# Editing a minibinder against ribonuclease D

The target is ribonuclease D from Brachybacterium, possibly a single domain of the full protein.

Target sequence: MPIQILDDLTPELAQCIWETGICAVDTETSGLDWRTDRLEICQLFTPSTGPLIVRNRGARPPVLAAVLESRDVQSIYHFAPFDLRFLERYWGIRARRIGCTKTVSRIVNPDLSRGSHSLKPLVRRRLGIELDKGSVRTSDWGARALSSEQLDYAADDVRHLLPLHEQLIAELAEDRRNLYDAMCTYIPADAHREVLGIPDPLTH

The starting design is a helical minibinder of 84 residues: MKITKKEAYDEIMDIAARIAEEFGLTDKDVDENAEELVKELFELFENYNNYTYEEAYEIMKEAAKKDPKGFLEFVAEFDKKYER

Modelled complex:
Amino acid sequence: MPIQILDDLTPELAQCIWETGICAVDTETSGLDWRTDRLEICQLFTPSTGPLIVRNRGARPPVLAAVLESRDVQSIYHFAPFDLRFLERYWGIRARRIGCTKTVSRIVNPDLSRGSHSLKPLVRRRLGIELDKGSVRTSDWGARALSSEQLDYAADDVRHLLPLHEQLIAELAEDRRNLYDAMCTYIPADAHREVLGIPDPLTH
Amino acid sequence: MKITKKEAYDEIMDIAARIAEEFGLTDKDVDENAEELVKELFELFENYNNYTYEEAYEIMKEAAKKDPKGFLEFVAEFDKKYER
């Protein structure tokens, strides 16, 4: 499926995502700090739509917001707190129902080194796919026209999240699955707390 | 073209994962008294655009050979600060 570049989802694309009930989501940003760095794009993927790239042109994308805030769609991230903070900060989008491949990876393999839970090594270990992230350098996600190299880079971050998530979930016994499900309800609330500027109430 | 801090984080964590696999390191091996090595590797990140991926890899690999527990302390502190 070719990569589609959009200012917002179309109603037809949103319907495809609703019918699937699950989508992979990632963001590209100018840096690591949601308070000062810019959200540049939000990528989505389902098997029926292929890769979608929604650019931040300043306006809140209402169709994307409706999809991510729907209780009928689960959005899957790799380390959801990062993407959730950027989405809320710049677009006011508060994803309702989420999953997080980094969270479930840490529940499955709590002793694995922290770097090994990153997307590229995890996709390699779990799916046998070598993402070409280390040999490609891209830096200007706000450019008027994204290069084909940037588009492929951004699409690769979402192409494998759904099968990765499914495999990791399948390894959870019931009590750990219940833990993961509880974490997935906590993560959006905690990301929202941080955007509100409220210190973490669970730490000293 | 220079990469962002977000992309630099991703590359450093990929390198750390490959080194941990190569050396058989796990989070159980962390050593909290490796202050100088941790400082040096944070400087690598701050100046990441001065290095190729291969140069960063060799710097991190030599640090891990010298002090594998200190290397893991860097990764833990780095991830705590910049995680995505």

At one end of the site, the target's acidic D26 and E28 lie near nonpolar L32, F79 and F82. Elsewhere it presents a basic surface that includes K102, R106, R114, K120, R124 and R125. All structures and binding effects here are computed, and would need testing by experiment.

Each mutant is made from the current lead, the best design so far, and compared with it. Edits always name binder residues.

## Mutant 1: K6R

Q: In helix 1, K6 forms a salt bridge with target E28, hydrogen-bonds to the T27 backbone and rests against L32 and F82. What does arginine do here?

A: Predicted affinity is about the same, and the starting design remains the lead. R6 keeps the polar links and adds a hydrogen bond to target T29, but leaves F82, while binder T4 and K5 lose contacts. The gains and losses may cancel.

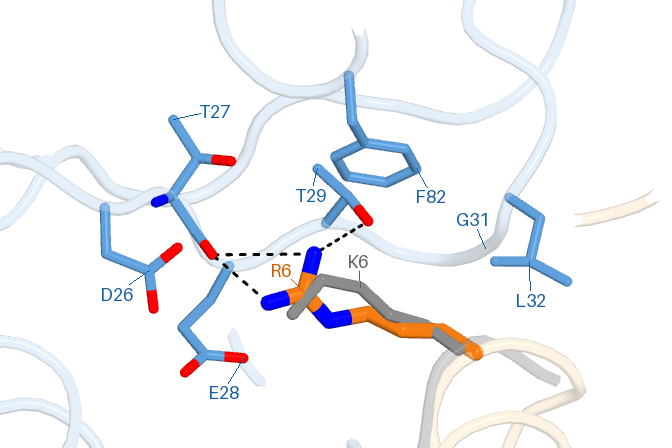
K6R near target T27, E28, T29 and L32, with the old side chain gray, the new one orange and target residues blue. Only one of the repeated predictions is pictured each time, with dashes for its possible hydrogen bonds; the description keeps to bonds found in a majority of the models.

## Mutant 2: A56Q, A76I

Q: A56, in helix 3, has no lasting target contact, and A76, in helix 4, only grazes target R114. How do larger side chains fare?

A: The pair is expected to help, and this mutant becomes the current lead. Q56 stays off the target, while I76 lies against R114. Arginine has a hydrocarbon stem that isoleucine can cover, a plausible source of the gain, though neither edit is tested alone.

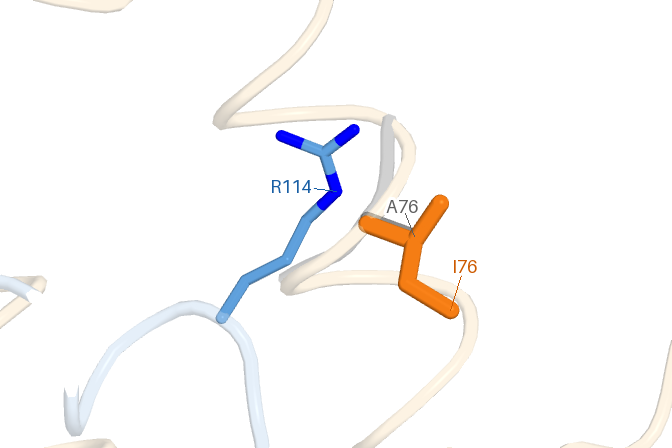
A76I beside target R114.

## Mutant 3: R18E, E21D

Q: On helix 1, R18 bridges to target E130 and leans on R124, close to the positive charges of both R124 and K120. E21 pairs with R124. What follows from reversing one charge and shortening the other side chain?

A: Predicted affinity decreases, so both edits are dropped. D21 still pairs with R124, but E18 hardly reaches the target and the E130 bridge is gone. Binder D14 also loses its bridge to K120, and K6 its links to T27 and E28. R18's contacts may be worth more than the nearby repulsion costs.

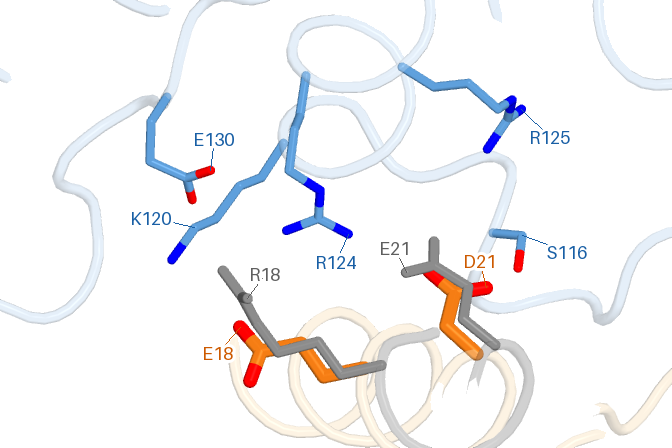
R18E and E21D near target K120, R124, R125 and E130.

## Mutant 4: K6R

Q: In the current lead, K6 still meets target T27, E28, L32 and F82. Does arginine behave differently alongside Q56 and I76?

A: The edit is again computed to be neutral and is not kept. R6 gains the T29 hydrogen bond, but binder E7 loses its bond to target W141, and binder R84 its bridge to D26. This looks like another even trade.

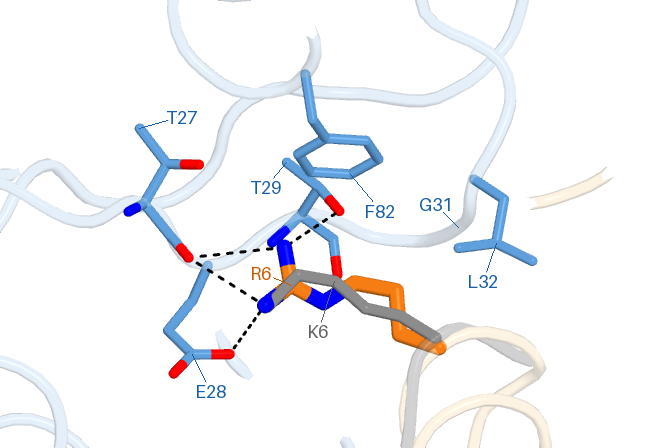
K6R among target T27, E28, T29, G31, L32 and F82.

## Mutant 5: E7M, R18L

Q: E7, in helix 1, hydrogen-bonds to target W141 but sits near the like-charged E28. R18 contacts target R124 and E130. What if both become nonpolar?

A: By the model, this mutant is less likely to bind, and it is set aside. M7 nestles against target V136, T138, W141 and Y153, but L18 scarcely meets R124 and cannot bridge to E130. Binder D14 loses its R124 bridge too. As in mutant 3, removing R18 is a suspect, although it is not isolated.

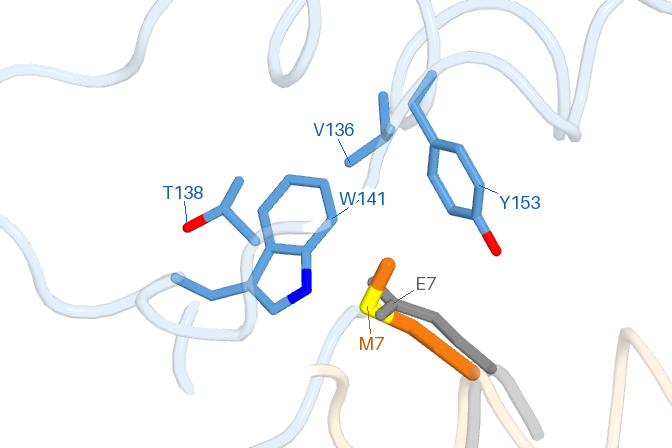
E7M with target V136, T138, W141 and Y153.

## Mutant 6: L37V

Q: L37, in helix 2, makes no sustained contact with the target. Does a smaller side chain matter here?

A: The edit is expected to hurt, and leucine stays. V37 is also off the interface, so contacts do not explain the result. Valine is shorter and less suited to helices, and may support the binder's fold less well.

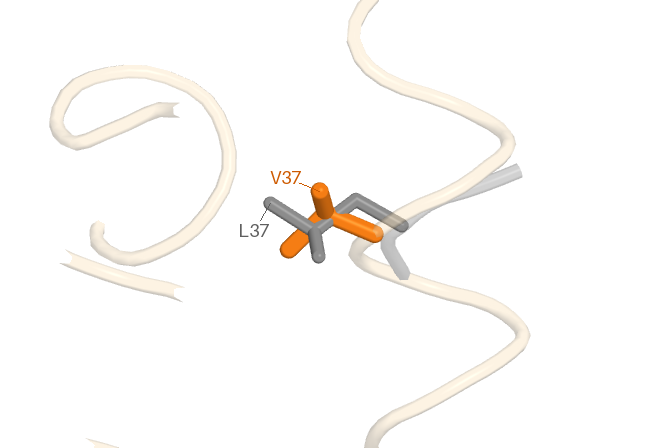
L37V, with no target residue close enough to be drawn.

## Mutant 7: K6R, Y9F

Q: K6 pairs with target E28, and Y9, a helical turn away, rests on target L32. What happens when arginine comes in and the tyrosine loses its hydroxyl?

A: Predicted affinity holds steady, and the lead is unchanged. R6 again bonds to T29, while F9 only brushes L32. Binder E7, E83 and R84 lose polar links. The hydroxyl seems dispensable in this setting.

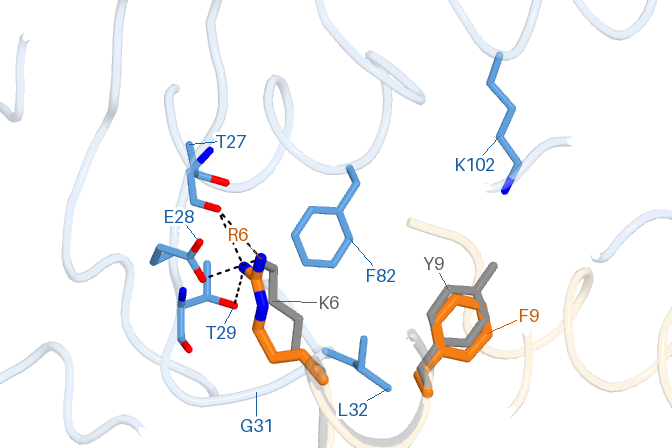
K6R and Y9F near target E28, T29, L32 and K102.

## Mutant 8: K2R

Q: K2, in the N-terminal loop, shares a backbone hydrogen bond with target S139. What is the effect of arginine?

A: The model finds binding about equally likely, and the edit is left behind. R2 skims target V136, R137 and T138 without the S139 bond, and binder M1, I3 and E11 lose touch with R137. These contacts apparently contribute little.

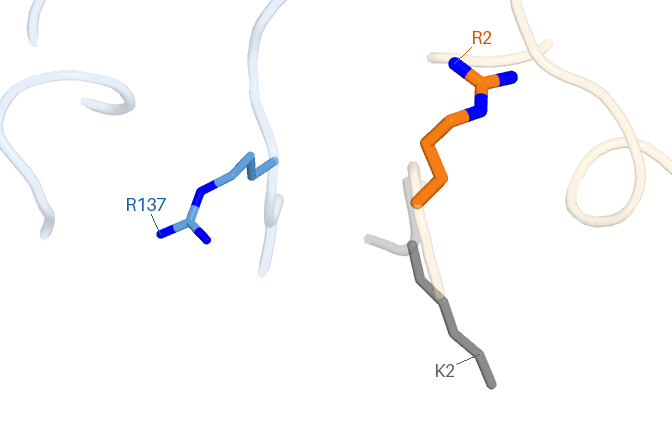
K2R near target R137.

## Mutant 9: K28A

Q: The binder's K28, in a loop, lies against target D111 and forms a salt bridge with it. What does trimming it to alanine do?

A: It is expected neither to help nor to hurt, and K28 is retained. A28 has almost no contact with D111. The bridge may be worth little because water competes well for charges on surface loops.

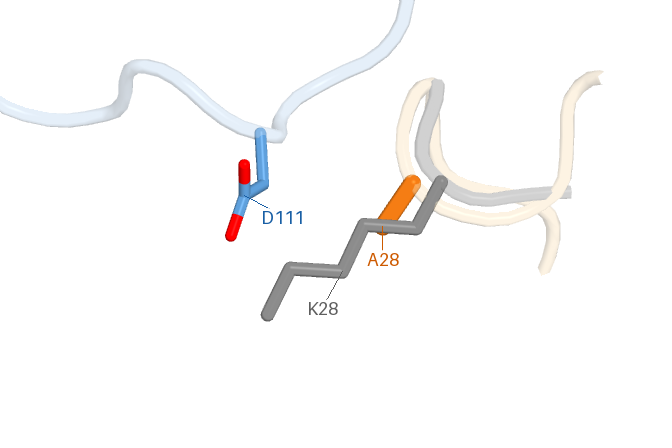
K28A beside target D111.

## Mutant 10: M1A, E7K, Y53V, D79L

Q: M1 rests on target R137, which Y53 of helix 3 just grazes. E7 bonds to W141, and D79, in helix 4, bridges to R106 and R114. How does the binder respond to changing all four?

A: Predicted affinity decreases sharply, and the edits are discarded. The model cannot place the binder reliably, so its new contacts are unknown. Leucine cannot replace D79's salt bridges, which is one possible cause, but any of the edits could contribute.

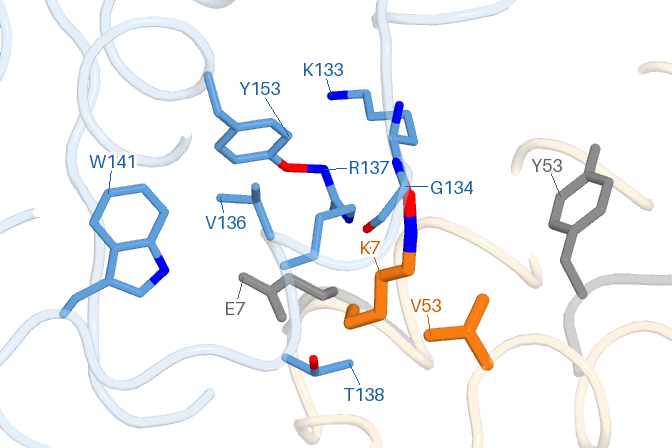
E7K and Y53V near target V136, R137, T138, W141 and Y153.

## Mutant 11: K6R, A17S, Y51M, F78L

Q: K6 pairs with target E28, and A17, on helix 1, sits against target G115, S116 and P121. Y51 in a loop and F78 in helix 4 have no regular target contact. What does this combination do?

A: It is computed to be favorable, and all four edits pass into the new lead. S17 hydrogen-bonds to S116 while staying against P121, and R6 bonds to T29. M51 and L78 remain off the target, and binder Y9, M13 and E83 each give up contact. Serine plausibly suits a close approach by adding a polar group with little bulk. Since K6R alone is neutral, the other edits probably matter, but none can be singled out.

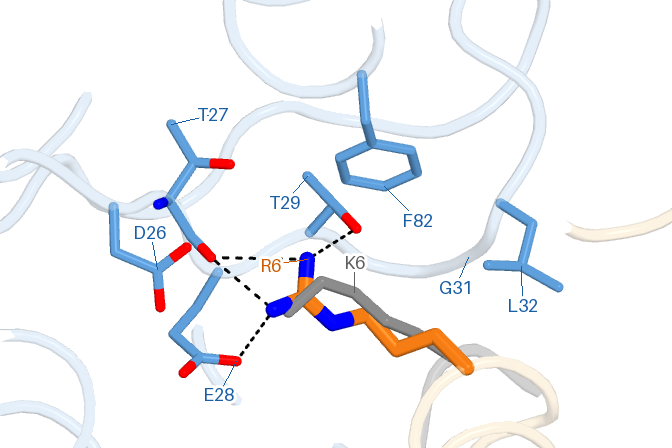
K6R near target T27, E28, T29 and L32.

## Mutant 12: K2R, E11I

Q: K2 now only skims target R137, T138 and S139, while E11, on helix 1, bridges to R137. What comes of arginine at one position and isoleucine at the other?

A: Predicted affinity hardly moves, so neither edit is kept. R2 brushes R137, I11 makes no lasting contact, and binder D14 gains contact with P121. As in mutant 8, the R137 bridge appears expendable.

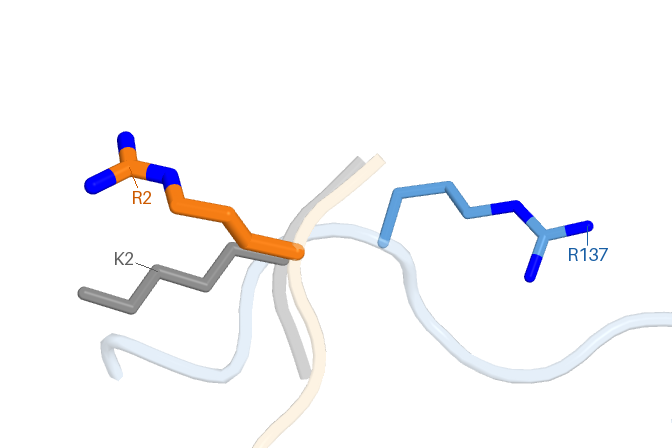
K2R next to target R137.

## Mutant 13: D14S, E21N

Q: Along helix 1, D14 bridges to target K120 and R124, and E21 to R124 and R125. Can neutral polar residues stand in for them?

A: This mutant is far less likely to bind, by the model, and is rejected. No dependable binding arrangement emerges. Serine and asparagine can form hydrogen bonds but cannot balance the target's positive charges, which suggests that at least one of these acids is important.

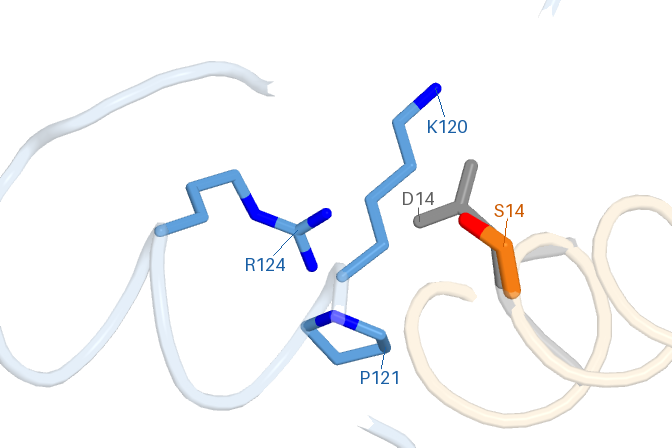
D14S laid onto the earlier design's pose, near target K120, P121 and R124.

## Mutant 14: E73R

Q: E73, in helix 4, has no persistent target contact. What does reversing its charge do?

A: Predicted affinity increases, and the mutant becomes the current lead. R73 is off the interface too, so contacts offer no explanation. One possibility is that it eases repulsion within this acidic binder and steadies the fold.

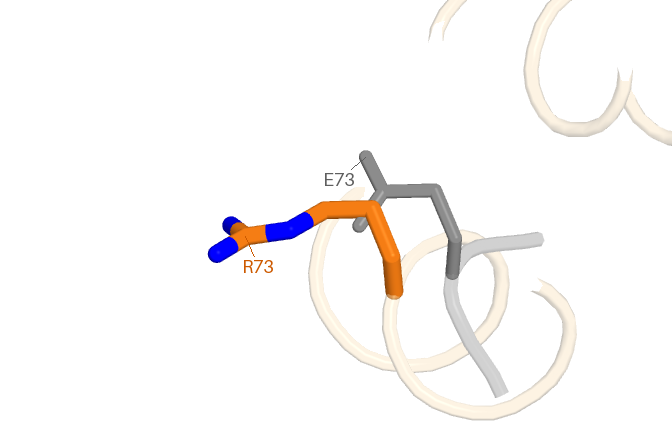
E73R, with no target residue near enough to be shown.

## Mutant 15: E7K, D14F, S17F, R18Y

Q: E7 now only grazes target S139. D14 bridges to K120 and R124, S17 bonds to S116, and R18 pairs with E130. How does helix 1 fare with a lysine and three aromatic rings in their place?

A: The set is computed to be strongly unfavorable and is not carried forward. The binder's position becomes too uncertain to assign contacts. The rings probably crowd the target while removing complementary charges. E7K also appears in mutant 10, so it may share the blame.

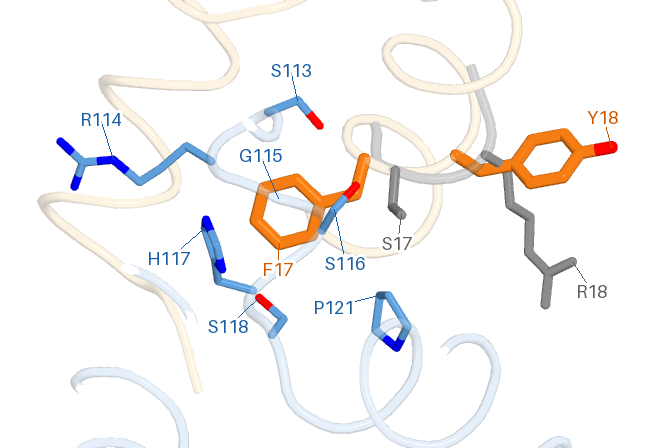
S17F and R18Y laid onto the earlier design's pose, near target G115, S116 and P121.

## Mutant 16: L44F, K80R

Q: Neither L44 in helix 2 nor K80 in helix 4 keeps contact with the target. What do bulkier residues of similar chemistry do?

A: The computed effect is neutral, and the lead stands. F44 stays off the target, while R80 approaches the like-charged target R114 with no evident penalty.

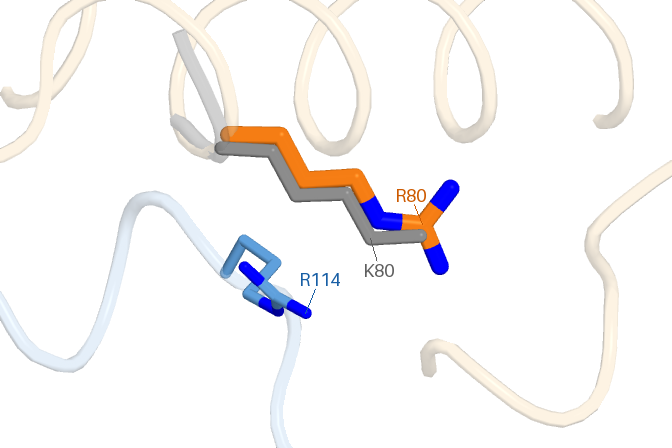
K80R near target R114.

## What this target wants from a binder

The best design is mutant 14, which carries K6R, A17S, Y51M, A56Q, E73R, A76I and F78L. Its interface is modelled with confidence, and its predicted affinity is far above that of the starting design.

Final sequence: MKITKREAYDEIMDIASRIAEEFGLTDKDVDENAEELVKELFELFENYNNMTYEEQYEIMKEAAKKDPKGFLRFVIELDKKYER

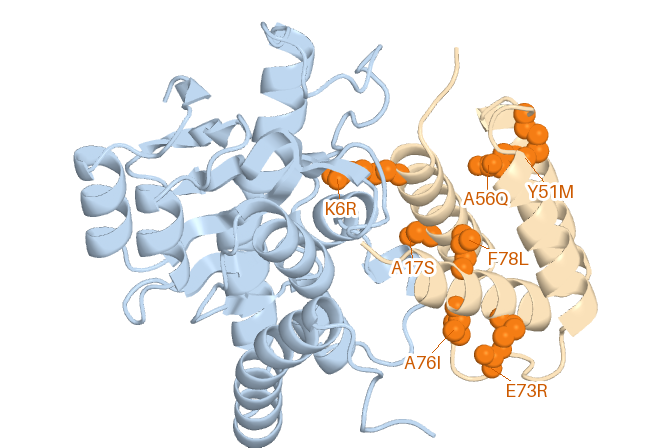
The whole final complex, with the target pale blue, the binder pale orange and side chains that differ from the start as orange spheres.

The predictions favor acids facing the target's basic surface: binder D14 and E21 toward K120 and R124, and D79 and E83 toward K102 and R106, with D79 also reaching R114. They favor a positive residue at binder position 6, either lysine or arginine, for target E28, and arginine at 18 for E130.

Around these charges, the preferred design has a small serine at 17 against target S116 and P121, and isoleucine at 76 along R114. Binder D27 contacts the target's D111–R114 loop, and Y82 and R84 cover L32, though these three are never varied. Binder positions 2, 11 and 28 appear tolerant.

The predictions argue against neutralizing the helix 1 acids, replacing D79 or R18, or putting bulky rings at 14, 17 and 18, though each warning rests on combined edits. Away from the interface, they favor arginine at 73 and leucine over valine at 37.